User: The target is a metalloregulator of the ArsR/SmtB transcription factor family, from Hyphomicrobiales, and the binder is an antibody Fv.

Target sequence: MQMIFEALSSPVRRKILAYVAHHEMNAGDIAARFDMSKPSISQHLQLLEHAGLVASEKRGKFVYYKQVPDTLASTLTGFVQDVCPIGGPIRRESAELARKAKAGEADKPAE

Starting Fv: VH: QVQLVETGGGLVQPGGSLRLSCEASEITFSNQPLTWVRQAPGKGLEWVSLIFYDGLARLSDSLKGRFTVSRDNSKNTMNLEMNSLRAGDTAVYYCARGISGSGSSLDVWGQGTTVTVSS VL: AIQLTQSPSSLSASVGDRVTITCQATHDVEHDVNWYQQKPGKAPKLLIYDADDLHTGVPSRFSGSGFGTTFTFTISSLQPEDIATYFCHQYYYKDPIFGPGTKVEIK

Modelled complex:
Amino acid sequence: MQMIFEALSSPVRRKILAYVAHHEMNAGDIAARFDMSKPSISQHLQLLEHAGLVASEKRGKFVYYKQVPDTLASTLTGFVQDVCPIGGPIRRESAELARKAKAGEADKPAE
Amino acid sequence: QVQLVETGGGLVQPGGSLRLSCEASEITFSNQPLTWVRQAPGKGLEWVSLIFYDGLARLSDSLKGRFTVSRDNSKNTMNLEMNSLRAGDTAVYYCARGISGSGSSLDVWGQGTTVTVSS
Amino acid sequence: AIQLTQSPSSLSASVGDRVTITCQATHDVEHDVNWYQQKPGKAPKLLIYDADDLHTGVPSRFSGSGFGTTFTFTISSLQPEDIATYFCHQYYYKDPIFGPGTKVEIK
Repeated sequence: MQMIFEALSSPVRRKILAYVAHHEMNAGDIAARFDMSKPSISQHLQLLEHAGLVASEKRGKFVYYKQVPDTLASTLTGFVQDVCPIGGPIRRESAELARKAKAGEADKPAE
Repeated sequence: QVQLVETGGGLVQPGGSLRLSCEASEITFSNQPLTWVRQAPGKGLEWVSLIFYDGLARLSDSLKGRFTVSRDNSKNTMNLEMNSLRAGDTAVYYCARGISGSGSSLDVWGQGTTVTVSS
Repeated sequence: AIQLTQSPSSLSASVGDRVTITCQATHDVEHDVNWYQQKPGKAPKLLIYDADDLHTGVPSRFSGSGFGTTFTFTISSLQPEDIATYFCHQYYYKDPIFGPGTKVEIK
């Protein structure tokens, strides 16, 4: 989770994810779109790969990158489900405790 | 066949402006980026600019501020606007297309159009 | 900034000779080098891309090799139609540049 949020903190890395969402690209192809040299883009790609957001495959002399399906969506969905005030099991428990407090009931051992 | 045709070259005075056009066949123009490369008389090749299908443009650092590149996908054309022209801009200007989506290995070239900047 | 040099700057050879041209980069460019042929009054023609890949329709007497900073272009048996200037080209760093060219002539 932490590595994914750190990877997403960069506008460059978010754009890279968009470029490789549906087809693979090598670092040179990606660098050309950012007005950057290949080494600079390779550093971003390493961060994305380490976070599990892209995968690489060597084909001949070049390494190609593509977005890993569902990793981003599942992580962000899980985060929203855990912390959103509506919908998650933890959030439902919190809401029940708040409802009991508003009703003026004394805390009971629920065990 | 794949074809690129440059037009718009000519004689212009220093400080003048000129617009070059590159017309591509439908096959050449597709989703590939297009490139301008120039060659001064008796000299080597110099990269000028690249433009992607979505209009994202890259120009040589030495030409930023004087040159701009654009493309019109409905007409299968790329344009180079050249302003504040100098004697050093005298060259044959080629448009070219790359093998890959980066426009780096230029496999299709036009015949070029000549720009002469002289007083 | 990255620079390319080519050696020799010009050469003369006989038909059938093996010709070798070297391109030297000041920085590591991995495989990201192309070779172009340009005949007088004509547009350049791509011969070799990605250091050693022969472009479609290019005769097999042309070849390339190299990695990193030193690249070699070879014509295994020089033909009369090979009179031209040959340029290397790097695309590893932004604002790709061309080498200064090597003029090849027949004796």

Where is the site?

Expert: It runs from the target's helical Asp29, Ala32 and Arg33 through the Phe34 to Ser37 loop to Lys38 and Pro39, and includes Lys61 and Phe62. Numbering is sequential along each chain. All structures and binding effects here come from computation, not experiment. Each mutant is compared with the template, the best design so far.

User: What do heavy F52Y and light E30Y do together?

Expert: The mutant is predicted to bind worse. In the template, heavy Phe52 rests on target Ala32 and Arg33, and light Glu30 forms a salt bridge with target Lys38. The added hydroxyl or the lost charge could be responsible, but the mutant has no reliable pose to inspect.

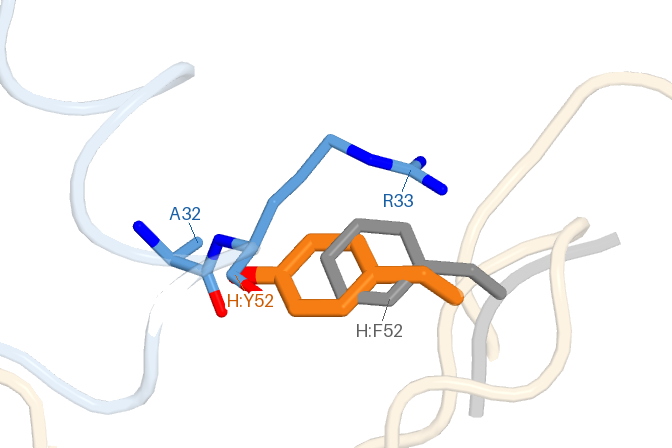
Heavy F52Y is overlaid on the template's pose by target Ala32 and Arg33, with the old side chain gray, the new one orange and the target blue. Only one of the repeated predictions is pictured each time, with dashes for its possible hydrogen bonds; only those that persist from model to model count as bonds in the text.

User: And heavy R58L with heavy G101K?

Expert: Predicted binding is worse, and the pose is uncertain. Heavy Arg58 hydrogen-bonds to the target's Arg33 backbone and lies against Phe34 and Asp35. Leucine cannot supply that bond, though the lysine replacing heavy Gly101, near target Asp29, may also contribute.

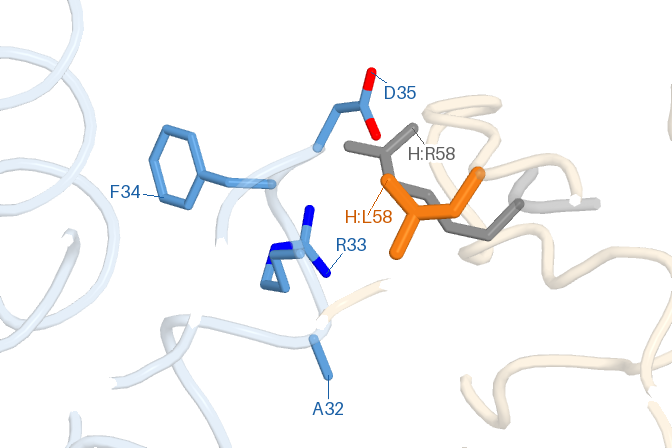
Heavy R58L is shown with target Ala32, Arg33, Phe34 and Asp35.

User: How about heavy F52Q with light K94Y?

Expert: This pair is also predicted to bind worse. Glutamine removes the ring over target Ala32 and Arg33, while tyrosine gives up light Lys94's salt bridge to target Asp35. No dependable pose emerges, and either loss could matter.

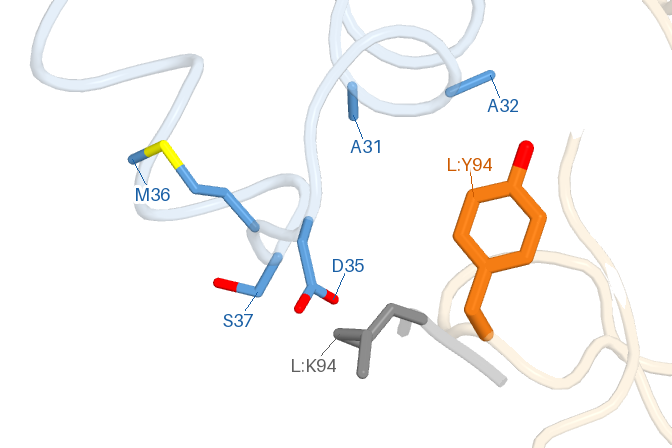
Light K94Y is shown with target Ala31, Ala32 and Asp35 to Ser37.

User: What about heavy Q32Y alone?

Expert: It is predicted to bind worse. Heavy Gln32 has no stable contact with the target and the mutant's placement is unclear, so contacts offer no explanation.

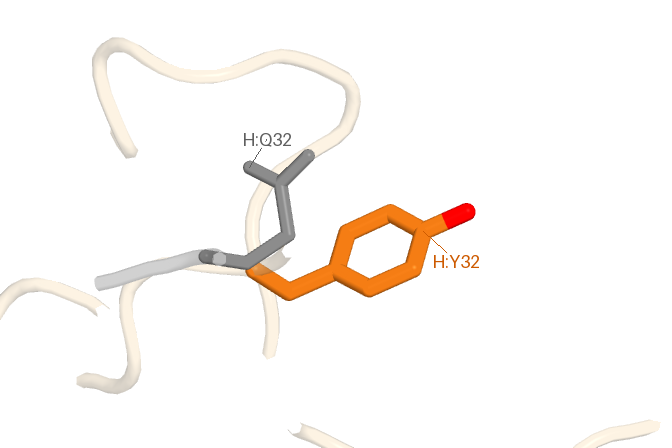
Heavy Q32Y is shown with no target residue close enough to draw.

User: And light Y91W?

Expert: The prediction is worse binding, again without a trustworthy pose. Light Tyr91 only grazes target Phe62. The larger indole may fit poorly there, but that is an inference.

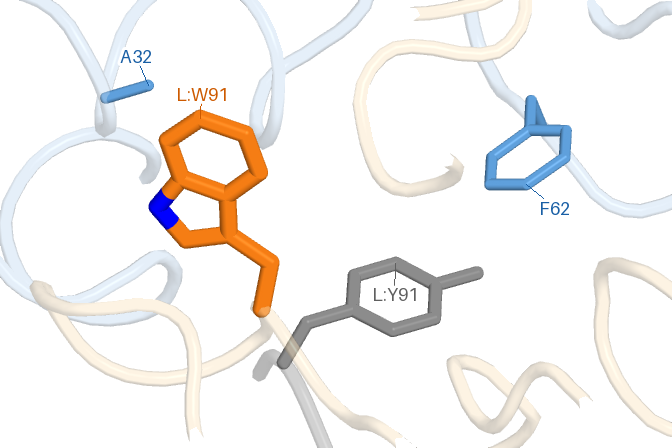
Light Y91W is shown with target Ala32 and Phe62.

User: What happens with light H31Y and light Y93I?

Expert: They are predicted to bind better and enter the template. Light His31 touches only target Lys61, whereas tyrosine also reaches Phe62, plausibly adding aromatic packing. Light Ile93 lacks the old tyrosine's contact with target Ser37. Heavy Arg58 also loses contact with target Phe34 and Asp35, and heavy Lys64 its salt bridge to Asp35. Neither mutation can be credited alone.

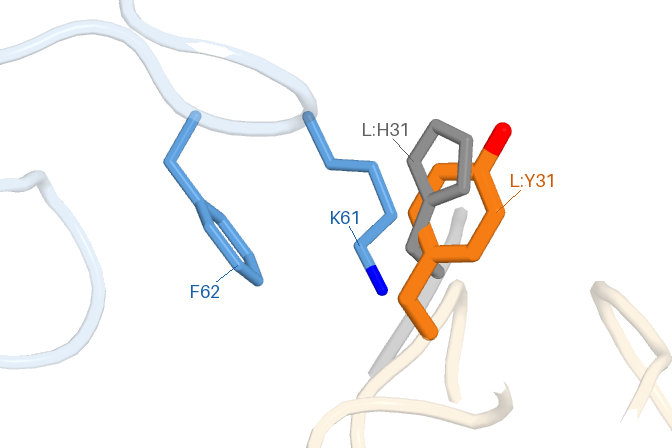
Light H31Y is shown with target Lys61 and Phe62.

User: How does heavy F52T fare with heavy R58L?

Expert: Far worse binding is predicted, with no settled pose. The mutant removes both the ring over target Ala32 and Arg33 and the arginine that now hydrogen-bonds to the Ala32 backbone. The shorter replacements probably cannot reach as well.

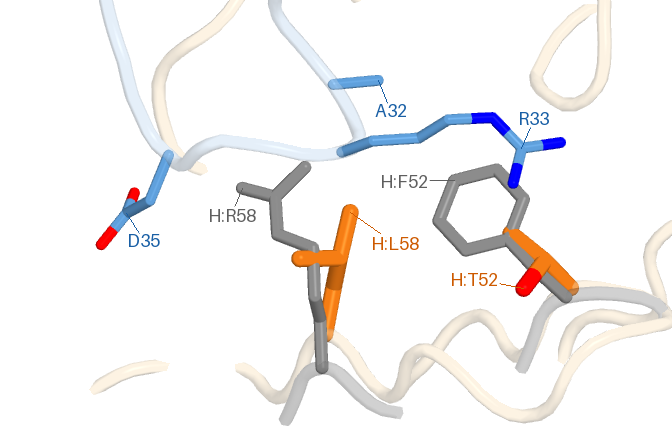
Heavy R58L and F52T are overlaid on the template's pose by target Ala32, Arg33 and Asp35.

User: And light Y92S?

Expert: This mutant is predicted to bind better and becomes the template. Light Tyr92 leans on target Lys38, while serine makes a backbone-to-backbone hydrogen bond with it, a bond the starting design also has. A small side chain may let the backbones meet more easily. Heavy Arg58 regains target Phe34 and Asp35, although heavy Asp61 now sits near the like-charged Asp35.

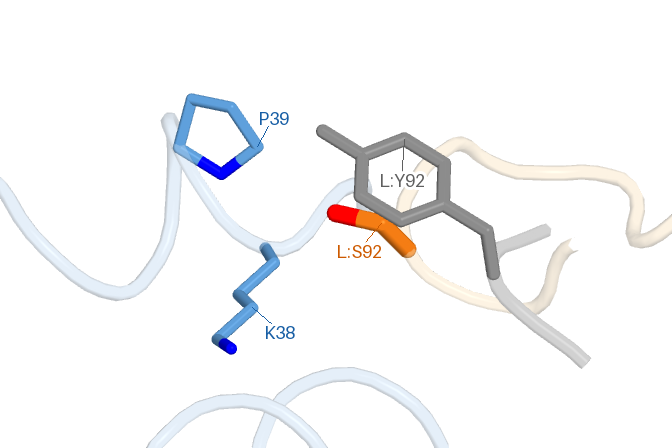
Light Y92S is shown with target Lys38 and Pro39.

User: What does heavy G101L do?

Expert: Predicted binding is about the same, so the template stays. Like glycine, leucine merely brushes target Asp29, so its extra bulk finds little to cover.

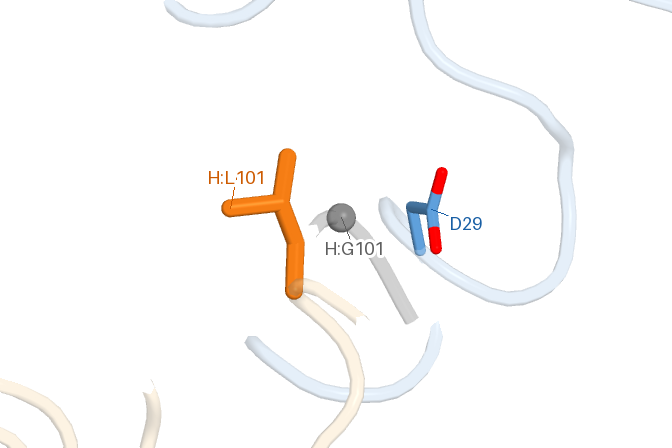
Heavy G101L is shown with target Asp29.

User: And heavy S105I?

Expert: The mutant is predicted to bind better, and the mutation is kept. Neither serine nor isoleucine makes a lasting target contact at this CDR-H3 position, so contacts do not explain the gain. An effect on loop shape is possible.

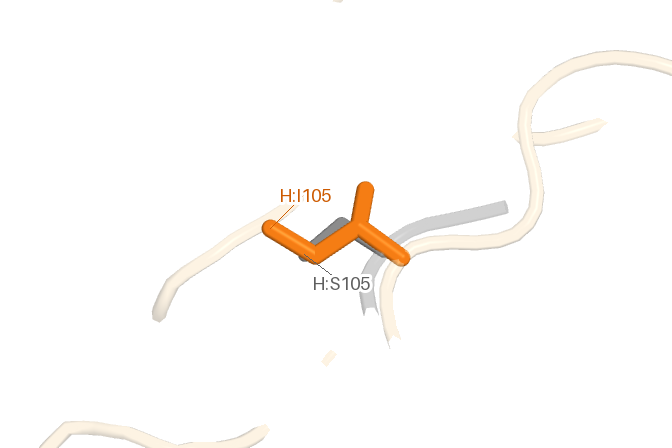
Heavy S105I is shown with no target residue within drawing range.

User: What if heavy G101L comes with heavy Y53P?

Expert: Together they are predicted to bind better, and both carry forward. Where glycine skims target Asp29 and Arg33, heavy Leu101 now rests against Asp29 and hydrogen-bonds to Arg33 through its backbone. Heavy position 53 stays clear of the target with either residue. Since G101L alone is neutral on the previous template, its new fit may depend on Pro53 or Ile105.

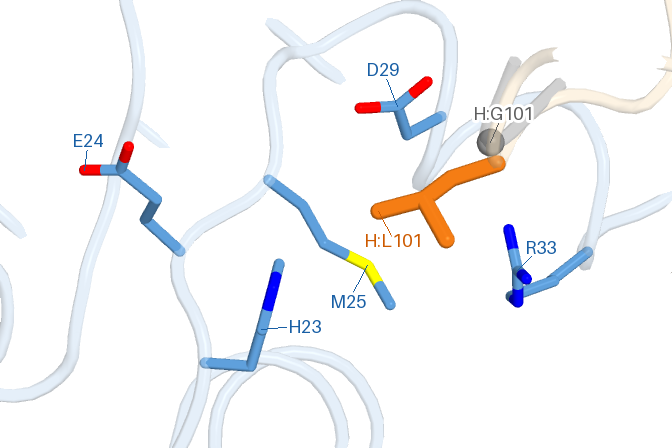
Heavy G101L is shown with target His23 to Met25, Asp29 and Arg33.

User: How about heavy L56Y with heavy R58W?

Expert: That mutant is predicted to bind far worse. Tyrosine keeps leucine's contact with target Arg33, but tryptophan touches only Asp35, losing arginine's hydrogen bonds to the Arg33 and Phe34 backbone. Heavy Lys64's salt bridge and light Ser92's backbone bond also disappear. The few new packing contacts apparently cannot replace these polar ones.

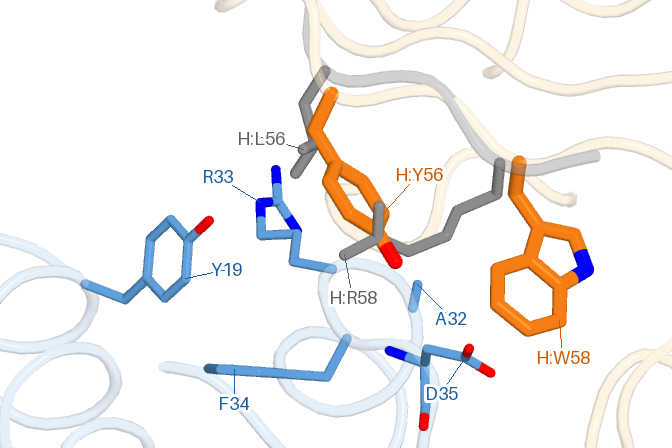
Heavy R58W and L56Y are shown with target Tyr19 and Ala32 to Asp35.

User: And heavy L101Y with light Y91F?

Expert: Binding is predicted to be far worse. Heavy Tyr101 keeps leucine's contacts and adds a hydrogen bond to target His23. However, light Phe91 loses tyrosine's faint touch on target Phe62, and heavy Arg58 loses its bond to the target's Phe34 backbone. Which mutation is responsible remains open.

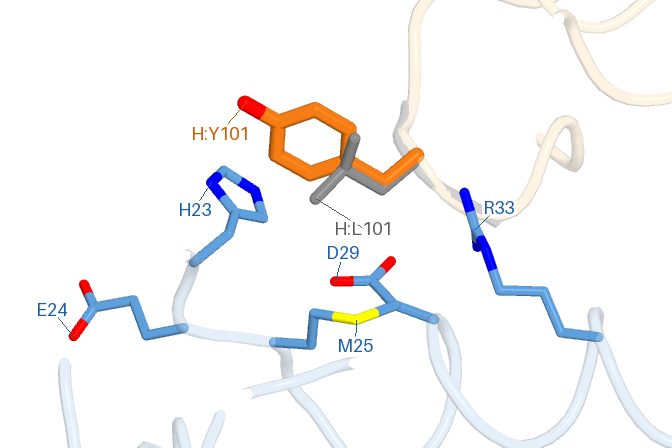
Heavy L101Y is shown with target His23 to Met25, Asp29 and Arg33.

User: What about heavy L56E with light E30Y?

Expert: The prediction is far worse binding. Heavy Glu56 trades leucine's packing on target Arg33 for a salt bridge and hydrogen-bonds to Tyr19, and heavy Asp54 also pairs with Arg33. Meanwhile, heavy Leu101 loses its bond to Arg33, and light Tyr30 gives up the salt bridge to target Lys38. The new charge pairs seem not to cover those losses.

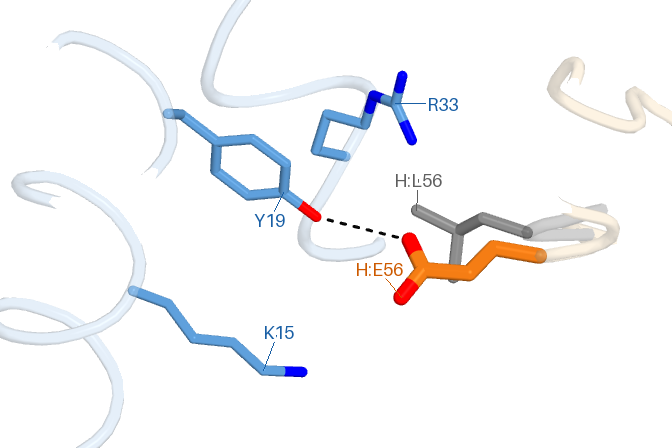
Heavy L56E is shown with target Lys15, Tyr19 and Arg33.

User: And heavy L56F alone?

Expert: It is predicted to bind far worse. The ring keeps contact with target Arg33 and reaches Phe34, but heavy Arg58 loses both its packing and its backbone hydrogen bond at Phe34. Phenylalanine may crowd the arginine out.

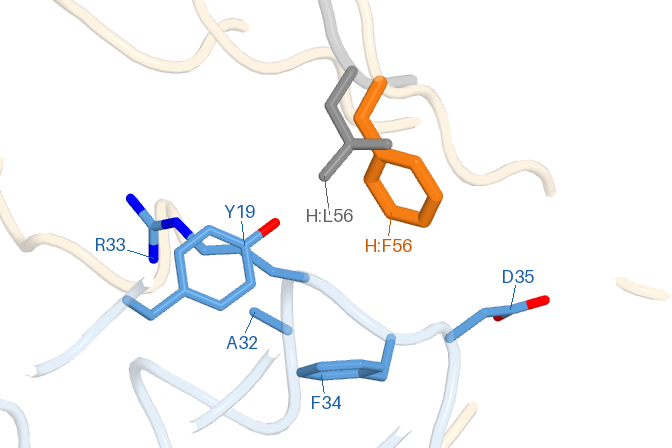
Heavy L56F is shown with target Tyr19 and Ala32 to Asp35.

User: What does heavy I99G do?

Expert: Predicted binding is essentially unchanged, and the template keeps isoleucine. Neither residue holds a contact with the target, which fits the indifference.

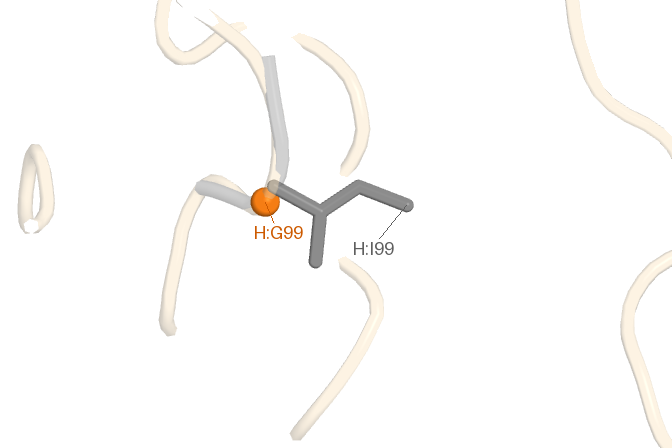
Heavy I99G is shown with no target residue near enough to draw.

User: And heavy F52Y by itself?

Expert: Far worse binding is predicted. Tyrosine covers target Ala32 and Arg33 as phenylalanine does, yet heavy Arg58 loses its hydrogen bond to the target's Phe34 backbone. The only addition is a hydroxyl, which may disturb the neighboring arginine.

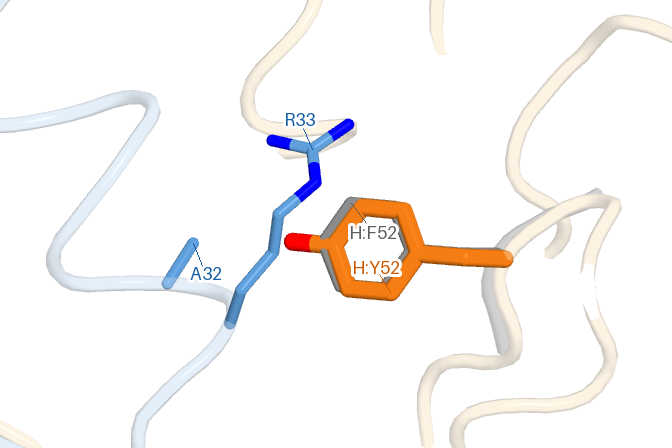
Heavy F52Y is shown with target Ala32 and Arg33.

User: Which design is best overall?

Expert: The one carrying heavy Y53P, G101L and S105I with light H31Y, Y92S and Y93I. It is predicted to bind far better than the start, with moderate confidence in the modelled interface.

Final Fv: VH: QVQLVETGGGLVQPGGSLRLSCEASEITFSNQPLTWVRQAPGKGLEWVSLIFPDGLARLSDSLKGRFTVSRDNSKNTMNLEMNSLRAGDTAVYYCARGISLSGSILDVWGQGTTVTVSS VL: AIQLTQSPSSLSASVGDRVTITCQATHDVEYDVNWYQQKPGKAPKLLIYDADDLHTGVPSRFSGSGFGTTFTFTISSLQPEDIATYFCHQYSIKDPIFGPGTKVEIK

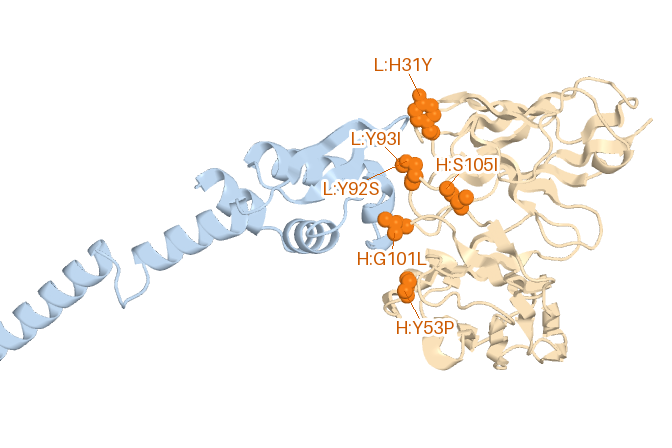
The final complex shows the target in pale blue, the binder in pale orange and the side chains that differ from the start as orange spheres.

User: So what does this target want from a binder?

Expert: On the heavy chain, the predictions favor Phe52 and Leu56 as nonpolar cover around target Arg33, with Arg58 donating hydrogen bonds to the target's Arg33 and Phe34 backbone. Arg58 is never changed alone, but its Phe34 bond vanishes in several much poorer mutants. Heavy Leu101 suits the surface by target Asp29 when Pro53 and Ile105 accompany it.

On the light chain, the favored design has complementary charges: Glu30 and Asp32 for target Lys38, Asp52 and Asp53 for target Lys61, and Lys94 for target Asp35, which heavy Lys64 also meets. It places aromatic Tyr31 against target Lys61 and Phe62, small Ser92 beside Lys38, and Ile93 against Ser37 and Pro39.

The predictions argue against tyrosine at heavy 32 or 52, phenylalanine at heavy 56 and tryptophan at light 91. They also disfavor combinations that remove heavy Arg58, light Glu30 or light Lys94, even when new contacts appear.